How do you grip a protein surface that is greasy and charged at once? Our site offers leucines on helices, with lysine, arginine and acidic side chains close by. Covering a leucine releases water favorably, while covering a charge costs energy unless it finds a partner.

The target is a VapC family toxin from a type II toxin-antitoxin system of Blastomonas sp., and the binder is an antibody Fv. Every structure and outcome here comes from computation, and none from a measurement.

Here is the target: MSFYLDTSFVVSALSKETRSLDALEWLNRHQTAELCTSGWIITEFASAIALKIRTGQFDQADLDVLRAQWDSYRSTNLRCVIIEDADYDVASSLIYLSSAGLRSGDALHLAICQRIGATIITFDSGLKRAADQFAIPATIP

And here is the starting design: VH: QVQLVQSGAEMKKPGASVKVSCKASGYTFTNYNLHWVRQAPGQGLEWMGWIKTDSGETNYAQKFQDWVTMTRDTSINTAYMELRLRSDDTAVYYCARAVSFFWLSVIVDWGQGTLVTVSS VL: DIQMTQSPSFLSASVGDRVTITCRASQGDDNGLAWYQQKPGKAPKLLIYAADLLVRGVPSRFGGSGSGTEFTLTISSLQPEDFATYYCQQHLDGRVTFGPGTKVEIK

A model of the two together, with the target as the first chain:
């Protein structure tokens, strides 16, 4: 069983967030599982951390530590799935078929996970609802 | 559901040993460290040590070094704490499961406790 | 070993009061600081970890704050079910130390 860790989950696992303990418990429970990420999540992670800088939650030292931790965790523990051109086409189709405002970034996550057969692990209820609509496995820990 | 079920109350004399068991269920036993914590009647919590359930590696509080032995049997998902008793060791003894990651280690789930009474 | 103190040792307060419990550690690590609630005859229950993160399912009236060597547990509006003893706990370098506890009684 392969699991695709979305940005909301990864940020919670690597930094202090409301759901950090739930994320870490999930990781402890799934130590032998195949865990995936993608280039899109790398970009989204950068955006999430940049926001923490702009809002004053982090300073530059906090950023440097977290980037190093993410780079190390990702390279050691996650399989980075290559995004294919077809994923963009599938994501577009999912948006047209969606009943309620599927965002383009979320649609890309869905397309990737549908192709690779992975279950999405997220704390984002919007992504969970969209995954359910298209029968793509997703779990909020 | 995570459960830690401990062995029943014990009555002992000074100089004897006690071995308290802690049987885990509802999770993969070797994925989590277990801690032992005691509480004398009317007193606070006192950390005794932890065991890594996968390797058997232990780390004891200095006060209990040479007096306590922590072990586990992964075939039956059970941890053990053995203590050579002195007259002031009357306490409730708890086992507790910790969630660990490289920036965080925290005790989350506790057993029901085992009263060990030491009297002459 | 880390030395831990808590103040006050005991307090009595009315339902609705704001309650503040302070914990001092001789050597601190915010990520290793937790708060536990223990009711008579029961095992402790984790409330707050990493100094200020609330465990899911714990009422929002509980909050943690502080850094370095001084930490605070706050109950913003004390409820009858909050009668308990509260312990801070430091985890540092693989070792754990509990504070001596603060007993809270409801008037």
């Amino acid at each position: 069983m392969s699991f695709y860790l979305d940005t909301s989950f990864v940020v919670s696992a690597l930094s202090k967030e409301t759901r950090s303990l739930d994320a870490l418990e999930w990781l402890n429970r799934h130590q032998t599982a195949e865990l995936c990420t993608s280039g899109w999540i790398i970009t989204e992670f950068a955006s999430a951390i940049a926001l923490k800088i702009r809002t004053g939650q982090f300073d530059q030292a906090d950023l440097d530590v977290l980037r190093a931790q993410w780079d190390s965790y990702r390279s050691t523990n996650l399989r980075c799935v290559i995004i294919e051109d077809a994923d963009y086409d599938v994501a577009s189709s999912l948006i047209y078929l969606s009943s309620a405002g599927l965002r383009s970034g979320d649609a890309l996550h869905l397309a990737i996970c549908q192709r690779i057969g992975a279950t999405i692990i997220t704390f984002d209820s919007g992504l969970k609802r969209a995954a359910d609509q298209f029968a793509i496995p997703a779990t909020i820990p | 559901q995570v459960q830690l079920v401990q062995s029943g109350a014990e009555m002992k004399k000074p100089g004897a040993s006690v071995k308290v068991s802690c049987k885990a269920s509802g999770y993969t036993f070797t994925n989590y460290n277990l801690h032992w914590v005691r509480q004398a009647p009317g007193q606070g919590l006192e950390w005794m040590g932890w065991i890594k359930t996968d390797s058997g590696e232990t780390n004891y509080a200095q006060k209990f070094q040479d007096w306590v032995t922590m072990t586990r049997d992964t075939s039956i998902n059970t941890a053990y704490m053995e203590l050579r008793l002195r007259s002031d060791d009357t306490a409730v003894y708890y086992c507790a499961r910790a969630v660990s990651f490289f920036w965080l280690s925290v005790i989350v789930d506790w057993g029901q406790g085992t009263l060990v009474t030491v009297s002459s | 070993d880390i030395q831990m103190t808590q103040s006050p040792s005991f307090l009595s307060a009315s339902v609705g009061d704001r309650v503040t419990i302070t914990c001092r550690a001789s050597q601190g690590d915010d990520n290793g600081l937790a708060w536990y609630q223990q009711k008579p005859g029961k095992a402790p229950k984790l409330l707050i970890y990493a100094a200020d993160l609330l465990v899911r399912g714990v009422p929002s009236r509980f909050g943690g704050s502080g850094s370095g060597t001084e930490f605070t547990l706050t109950i913003s509006s004390l409820q009858p079910e909050d009668f308990a003893t509260y312990y801070c706990q430091q985890h540092l370098d693989g070792r754990v130390t509990f504070g001596p506890g603060t007993k809270v009684e409801i008037k």

Numbering runs sequentially along each chain, with no antibody scheme. Heavy and light always mean the binder's chains. At the start, the heavy chain lies against the target's leucines and its E25 and N28, while the light chain meets the target from K16 to D22. Each mutant is one swap in the running best, initially this starting design.

## Heavy L104P

We begin in CDR-H3, where heavy L104 rests against target L24, and swap it for proline. The predicted affinity is severely compromised, so we keep the leucine.

The mutant has no reliable bound pose, and hence no new contacts to read. Proline shortens the side chain's reach, removes a backbone NH and restricts the loop, any of which could unseat CDR-H3.

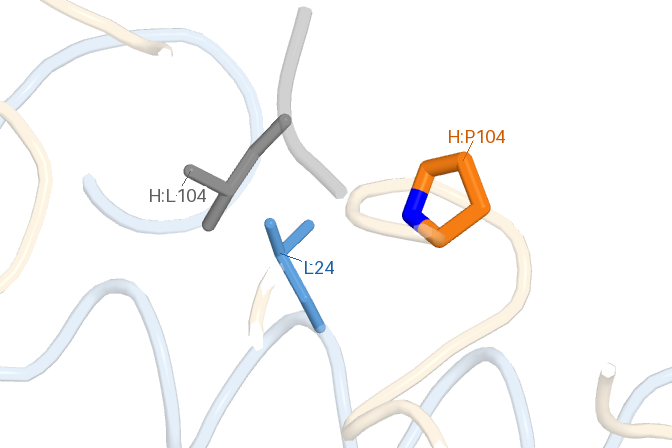
Heavy L104P, laid onto the earlier design's pose near target L24, with the old side chain gray, the new one orange and the target blue. The close-ups each come from a single predicted structure, whose polar contacts are dashed; the text counts only contacts that most of the models share.

## Light D52L

Light D52, in CDR-L2, forms a salt bridge with target K16. Introducing D52L is predicted to leave binding about intact, and the running best stands.

The leucine finds no lasting partner, and light A50 loses its backbone hydrogen bond to target K16 too. Perhaps the bridge is worth little because water solvates these charges about as well as they satisfy each other.

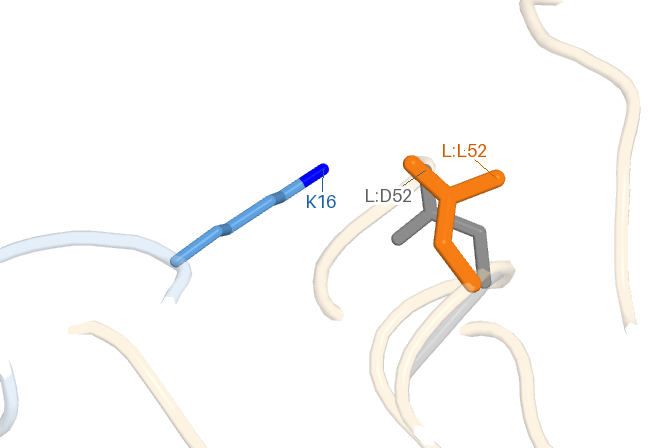
Light D52L beside target K16.

## Light L53D

Next door, light L53 lies against target K16 and E17. Now, when it comes to L53D, predicted binding gets worse, and leucine stays.

The aspartate touches target K16 and forms a salt bridge with it, but the packing on E17 is gone. Presumably leucine covers the hydrocarbon stems of both side chains, and a carboxylate near the acidic E17 is a poor substitute.

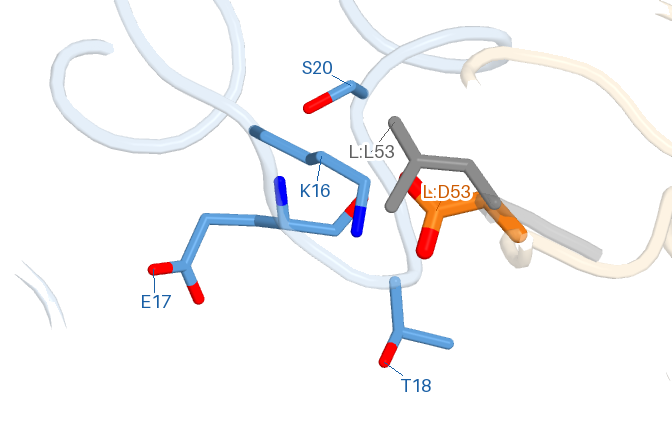
Light L53D with target K16, E17, T18 and S20.

## Light N31H

Light N31, in CDR-L1, only grazes target K16. We can annotate N31H as roughly affinity-neutral in the prediction, and we don't carry it forward.

Histidine grazes the same lysine. This position seems too peripheral for the exchange to matter.

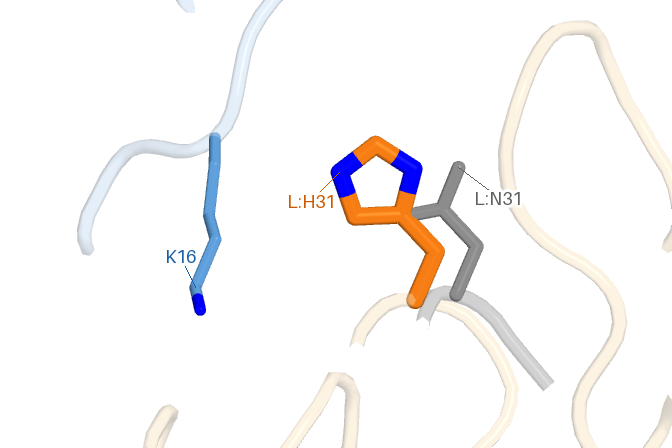
Light N31H near target K16.

## Light Y49R

Light Y49 is a framework residue that lies against target L21 and hydrogen-bonds to its backbone. We examine binding for Y49R, and the predicted result is a large loss relative to the running best. Tyrosine stays.

No dependable pose emerges. Arginine can donate hydrogen bonds, but it probably cannot replace a rigid ring that covers a leucine while holding a hydroxyl in place.

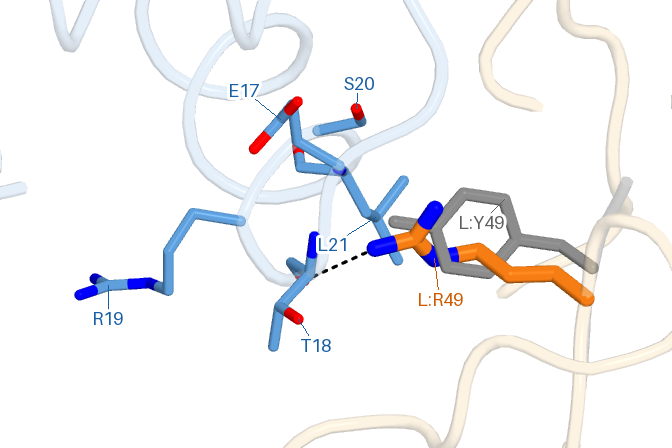
Light Y49R beside the target stretch from E17 to L21.

## Heavy W103R

Heavy W103, in CDR-H3, nestles among target L14, S15, K16, S20 and L24, and hydrogen-bonds to the backbone of A13. With W103R, the predicted affinity is compromised, so tryptophan remains.

The arginine gives up all those partners and touches target Q69 instead, while heavy V99 and V108 lose contact with target L21. The indole appears to fill a niche, supplying broad nonpolar surface and a well-aimed NH together.

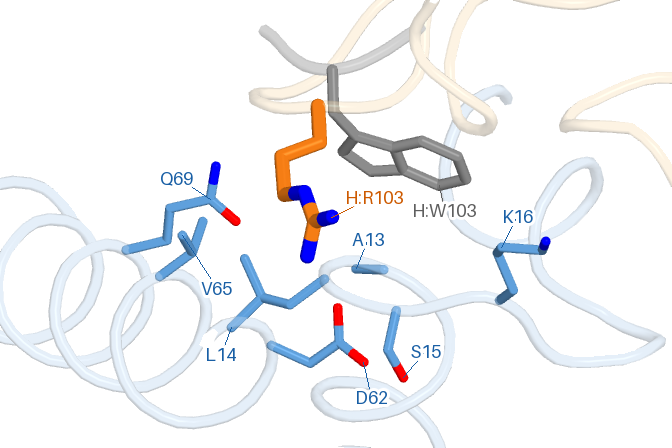
Heavy W103R with target A13 through K16, D62, V65 and Q69.

## Heavy V99L

Heavy V99, also in CDR-H3, touches target L21, L24 and E25. Introducing V99L is expected to raise binding, and this mutant becomes the running best.

Leucine keeps target L24 and trades L21 and E25 for N28. Its neighbors adjust: heavy N31 gains a backbone hydrogen bond to target N28, and heavy F101 leaves target L14 and picks up N28 and Q31. Some other packing is lost, but the longer side chain plausibly seats the loop better along this helix.

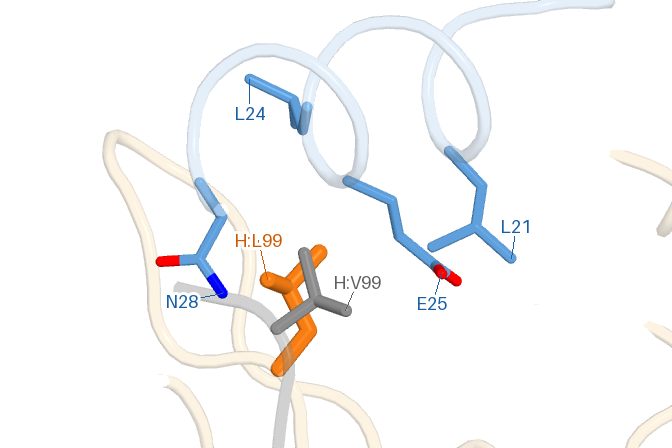
Heavy V99L with target L21, L24, E25 and N28.

## Heavy L104I

We return to heavy L104, still resting on target L24. With L104I, binding gets much worse in the prediction, and we hold on to the leucine.

Isoleucine hardly reaches target L24, and heavy L99 and F101 both lose their packing on target N28, as does heavy N31 its backbone hydrogen bond there. Isoleucine is leucine's isomer, but it branches nearer the backbone. Together with proline, it suggests that this position needs leucine's particular shape and reach.

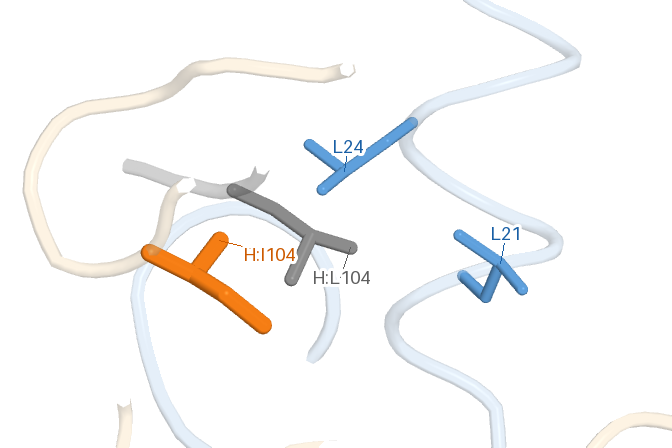
Heavy L104I with target L21 and L24.

## Light L54V

Light L54, in CDR-L2, just brushes target T18. L54V earns a predicted annotation of about affinity-neutral, and the running best is unchanged.

Valine makes no persistent contact with the target. There was apparently little here to lose.

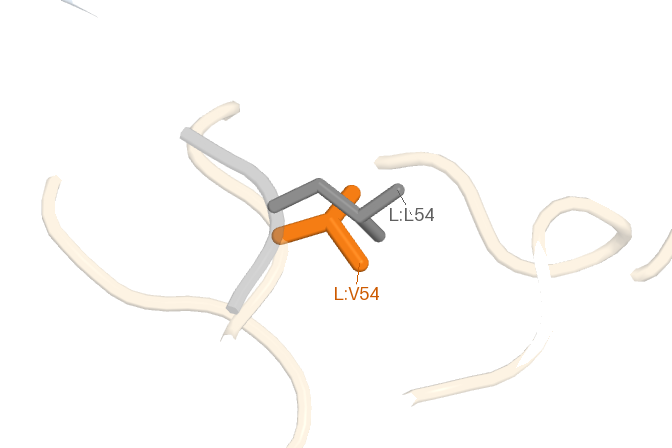
Light L54V, with no target residue close enough to be drawn.

## Heavy F102R

In the running best, heavy F102 of CDR-H3 sits against target L14, L24 and Y73. Examining F102R, we find near parity in predicted binding, so we continue with phenylalanine.

Arginine lets go of target L14 but keeps L24 and Y73. Its long stem and flat guanidinium can probably do much of the ring's job.

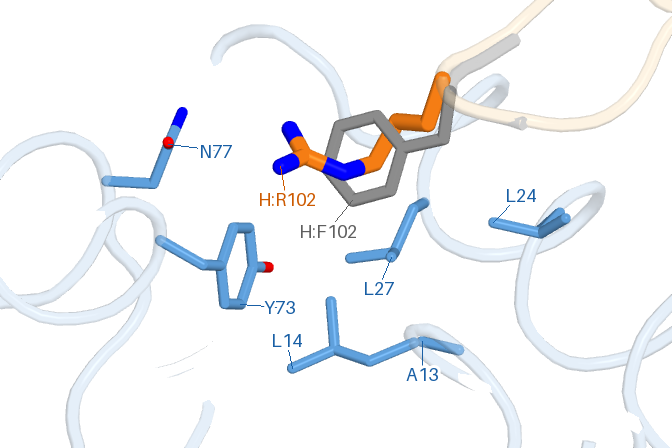
Heavy F102R among target A13, L14, L24, L27, Y73 and N77.

## Light L53Y

Back to light L53, lying across target K16 and E17. For L53Y, the computed affinity is badly compromised, and leucine is retained.

Tyrosine keeps both contacts, adds target T18 and hydrogen-bonds to the backbone of K16. Light N31 and Y49 gain hydrogen bonds too, while light A50 and D52 lose their bonds to target K16. The ring may be forcing an awkward rearrangement around that lysine. Notice how little the new contacts tell us about the outcome.

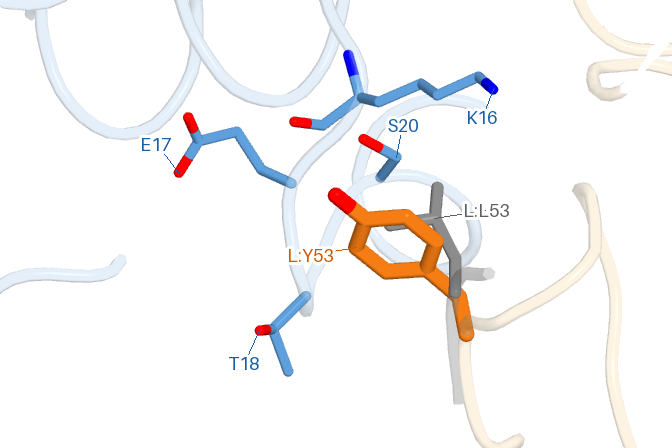
Light L53Y with target K16, E17, T18 and S20.

## Light L53H

We stay with light L53 and the same partners, target K16 and E17. Introducing L53H is predicted to lower binding sharply, so it is set aside.

Histidine touches both residues and hydrogen-bonds to their backbones, and again light A50 and D52 lose their bonds to target K16. But D52L lost those bonds with little effect, so they are unlikely to be the whole explanation. Aspartate, tyrosine and histidine all bring polar groups and a different shape, and I infer that this spot prefers a modest aliphatic side chain.

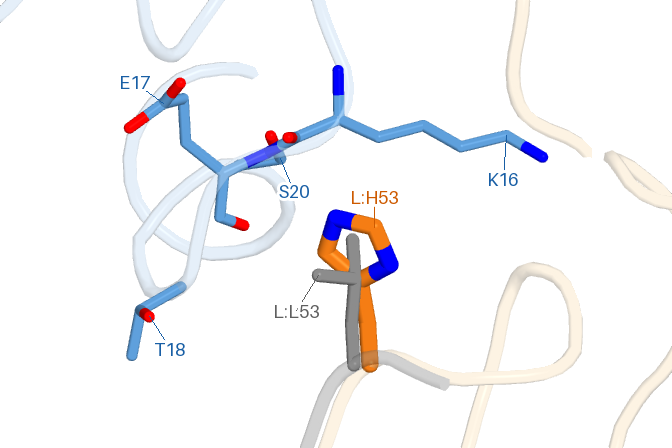
Light L53H with target K16, E17, T18 and S20.

## Light Y49W

Light Y49, remember, both covers target L21 and hydrogen-bonds to its backbone. When it comes to Y49W, modelled binding gets far worse, and we keep tyrosine.

Tryptophan touches target S20 and L21, but the hydrogen bond disappears. Farther off, heavy F101 loses target N28 and Q31. Taken with arginine, this suggests that neither a donor nor a ring is enough, and that tyrosine's placement of both matters.

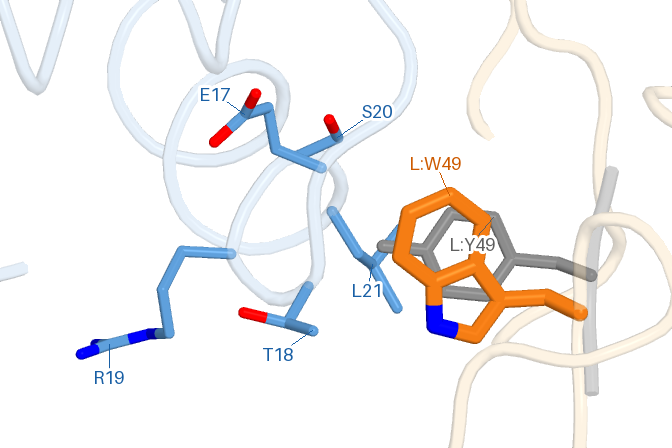
Light Y49W beside the target stretch from E17 to L21.

## Heavy F101R

Heavy F101, in CDR-H3, now leans on target L27, N28 and Q31. The predicted annotation for F101R is affinity-enhancing, and this mutant becomes the running best.

Arginine lies along target L24 and L27 and hydrogen-bonds to N28. Heavy Y32 gains packing on target E25 and N28, and heavy N31 on target Q31. The likely advantage is a side chain that matches a mixed surface, with a hydrocarbon stem for the leucines and a polar tip for the asparagine.

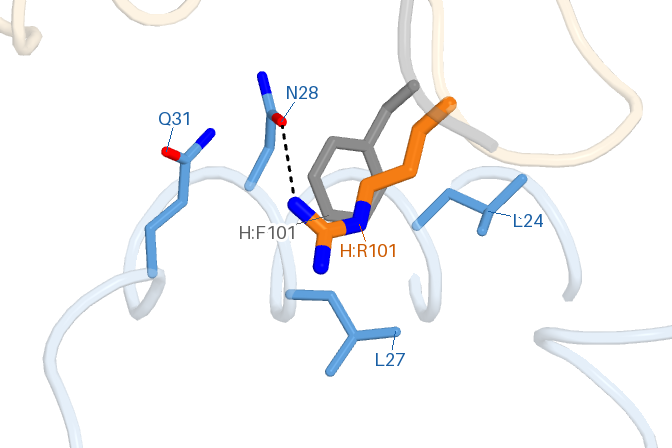
Heavy F101R with target L24, L27, N28 and Q31.

## What this target asks of a binder

The best design overall is heavy V99L/F101R. It is predicted to bind far better than the start, with a confidently modelled interface.

Here is its sequence: VH: QVQLVQSGAEMKKPGASVKVSCKASGYTFTNYNLHWVRQAPGQGLEWMGWIKTDSGETNYAQKFQDWVTMTRDTSINTAYMELRLRSDDTAVYYCARALSRFWLSVIVDWGQGTLVTVSS VL: DIQMTQSPSFLSASVGDRVTITCRASQGDDNGLAWYQQKPGKAPKLLIYAADLLVRGVPSRFGGSGSGTEFTLTISSLQPEDFATYYCQQHLDGRVTFGPGTKVEIK

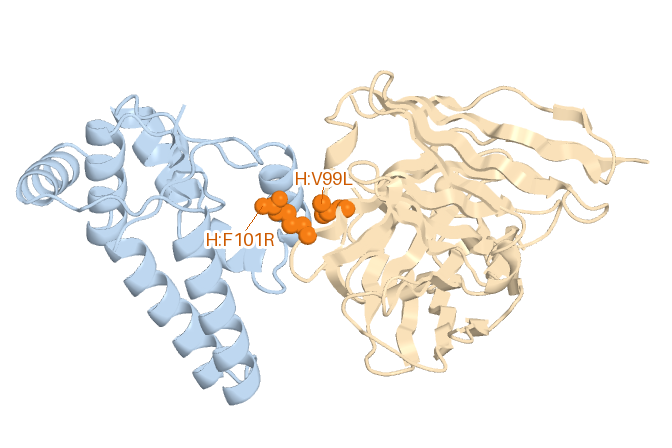
The final complex, with the target pale blue, the binder pale orange and the side chains changed from the start as orange spheres.

The predictions favor a CDR-H3 gathered around target L24: leucine at heavy 99 and 104, tryptophan at heavy 103 to fill the niche by target A13 and L14, and arginine at heavy 101 to span the leucines and reach target N28. Heavy 102 accepts phenylalanine or arginine. Heavy N31, Y32 and R97 supply polar contacts to target N28 and E25, though no mutant tests them.

On the light chain, the predictions favor tyrosine at 49 against target L21, and leucine at 53 across target K16 and E17. Light 31, 52 and 54 tolerate the swaps tried.

They disfavor proline or isoleucine at heavy 104, arginine at heavy 103, arginine or tryptophan at light 49, and an acid or a polar ring at light 53. Above all, they favor side chains that fit the local shape, and a new hydrogen bond or salt bridge does not make up for a poor fit.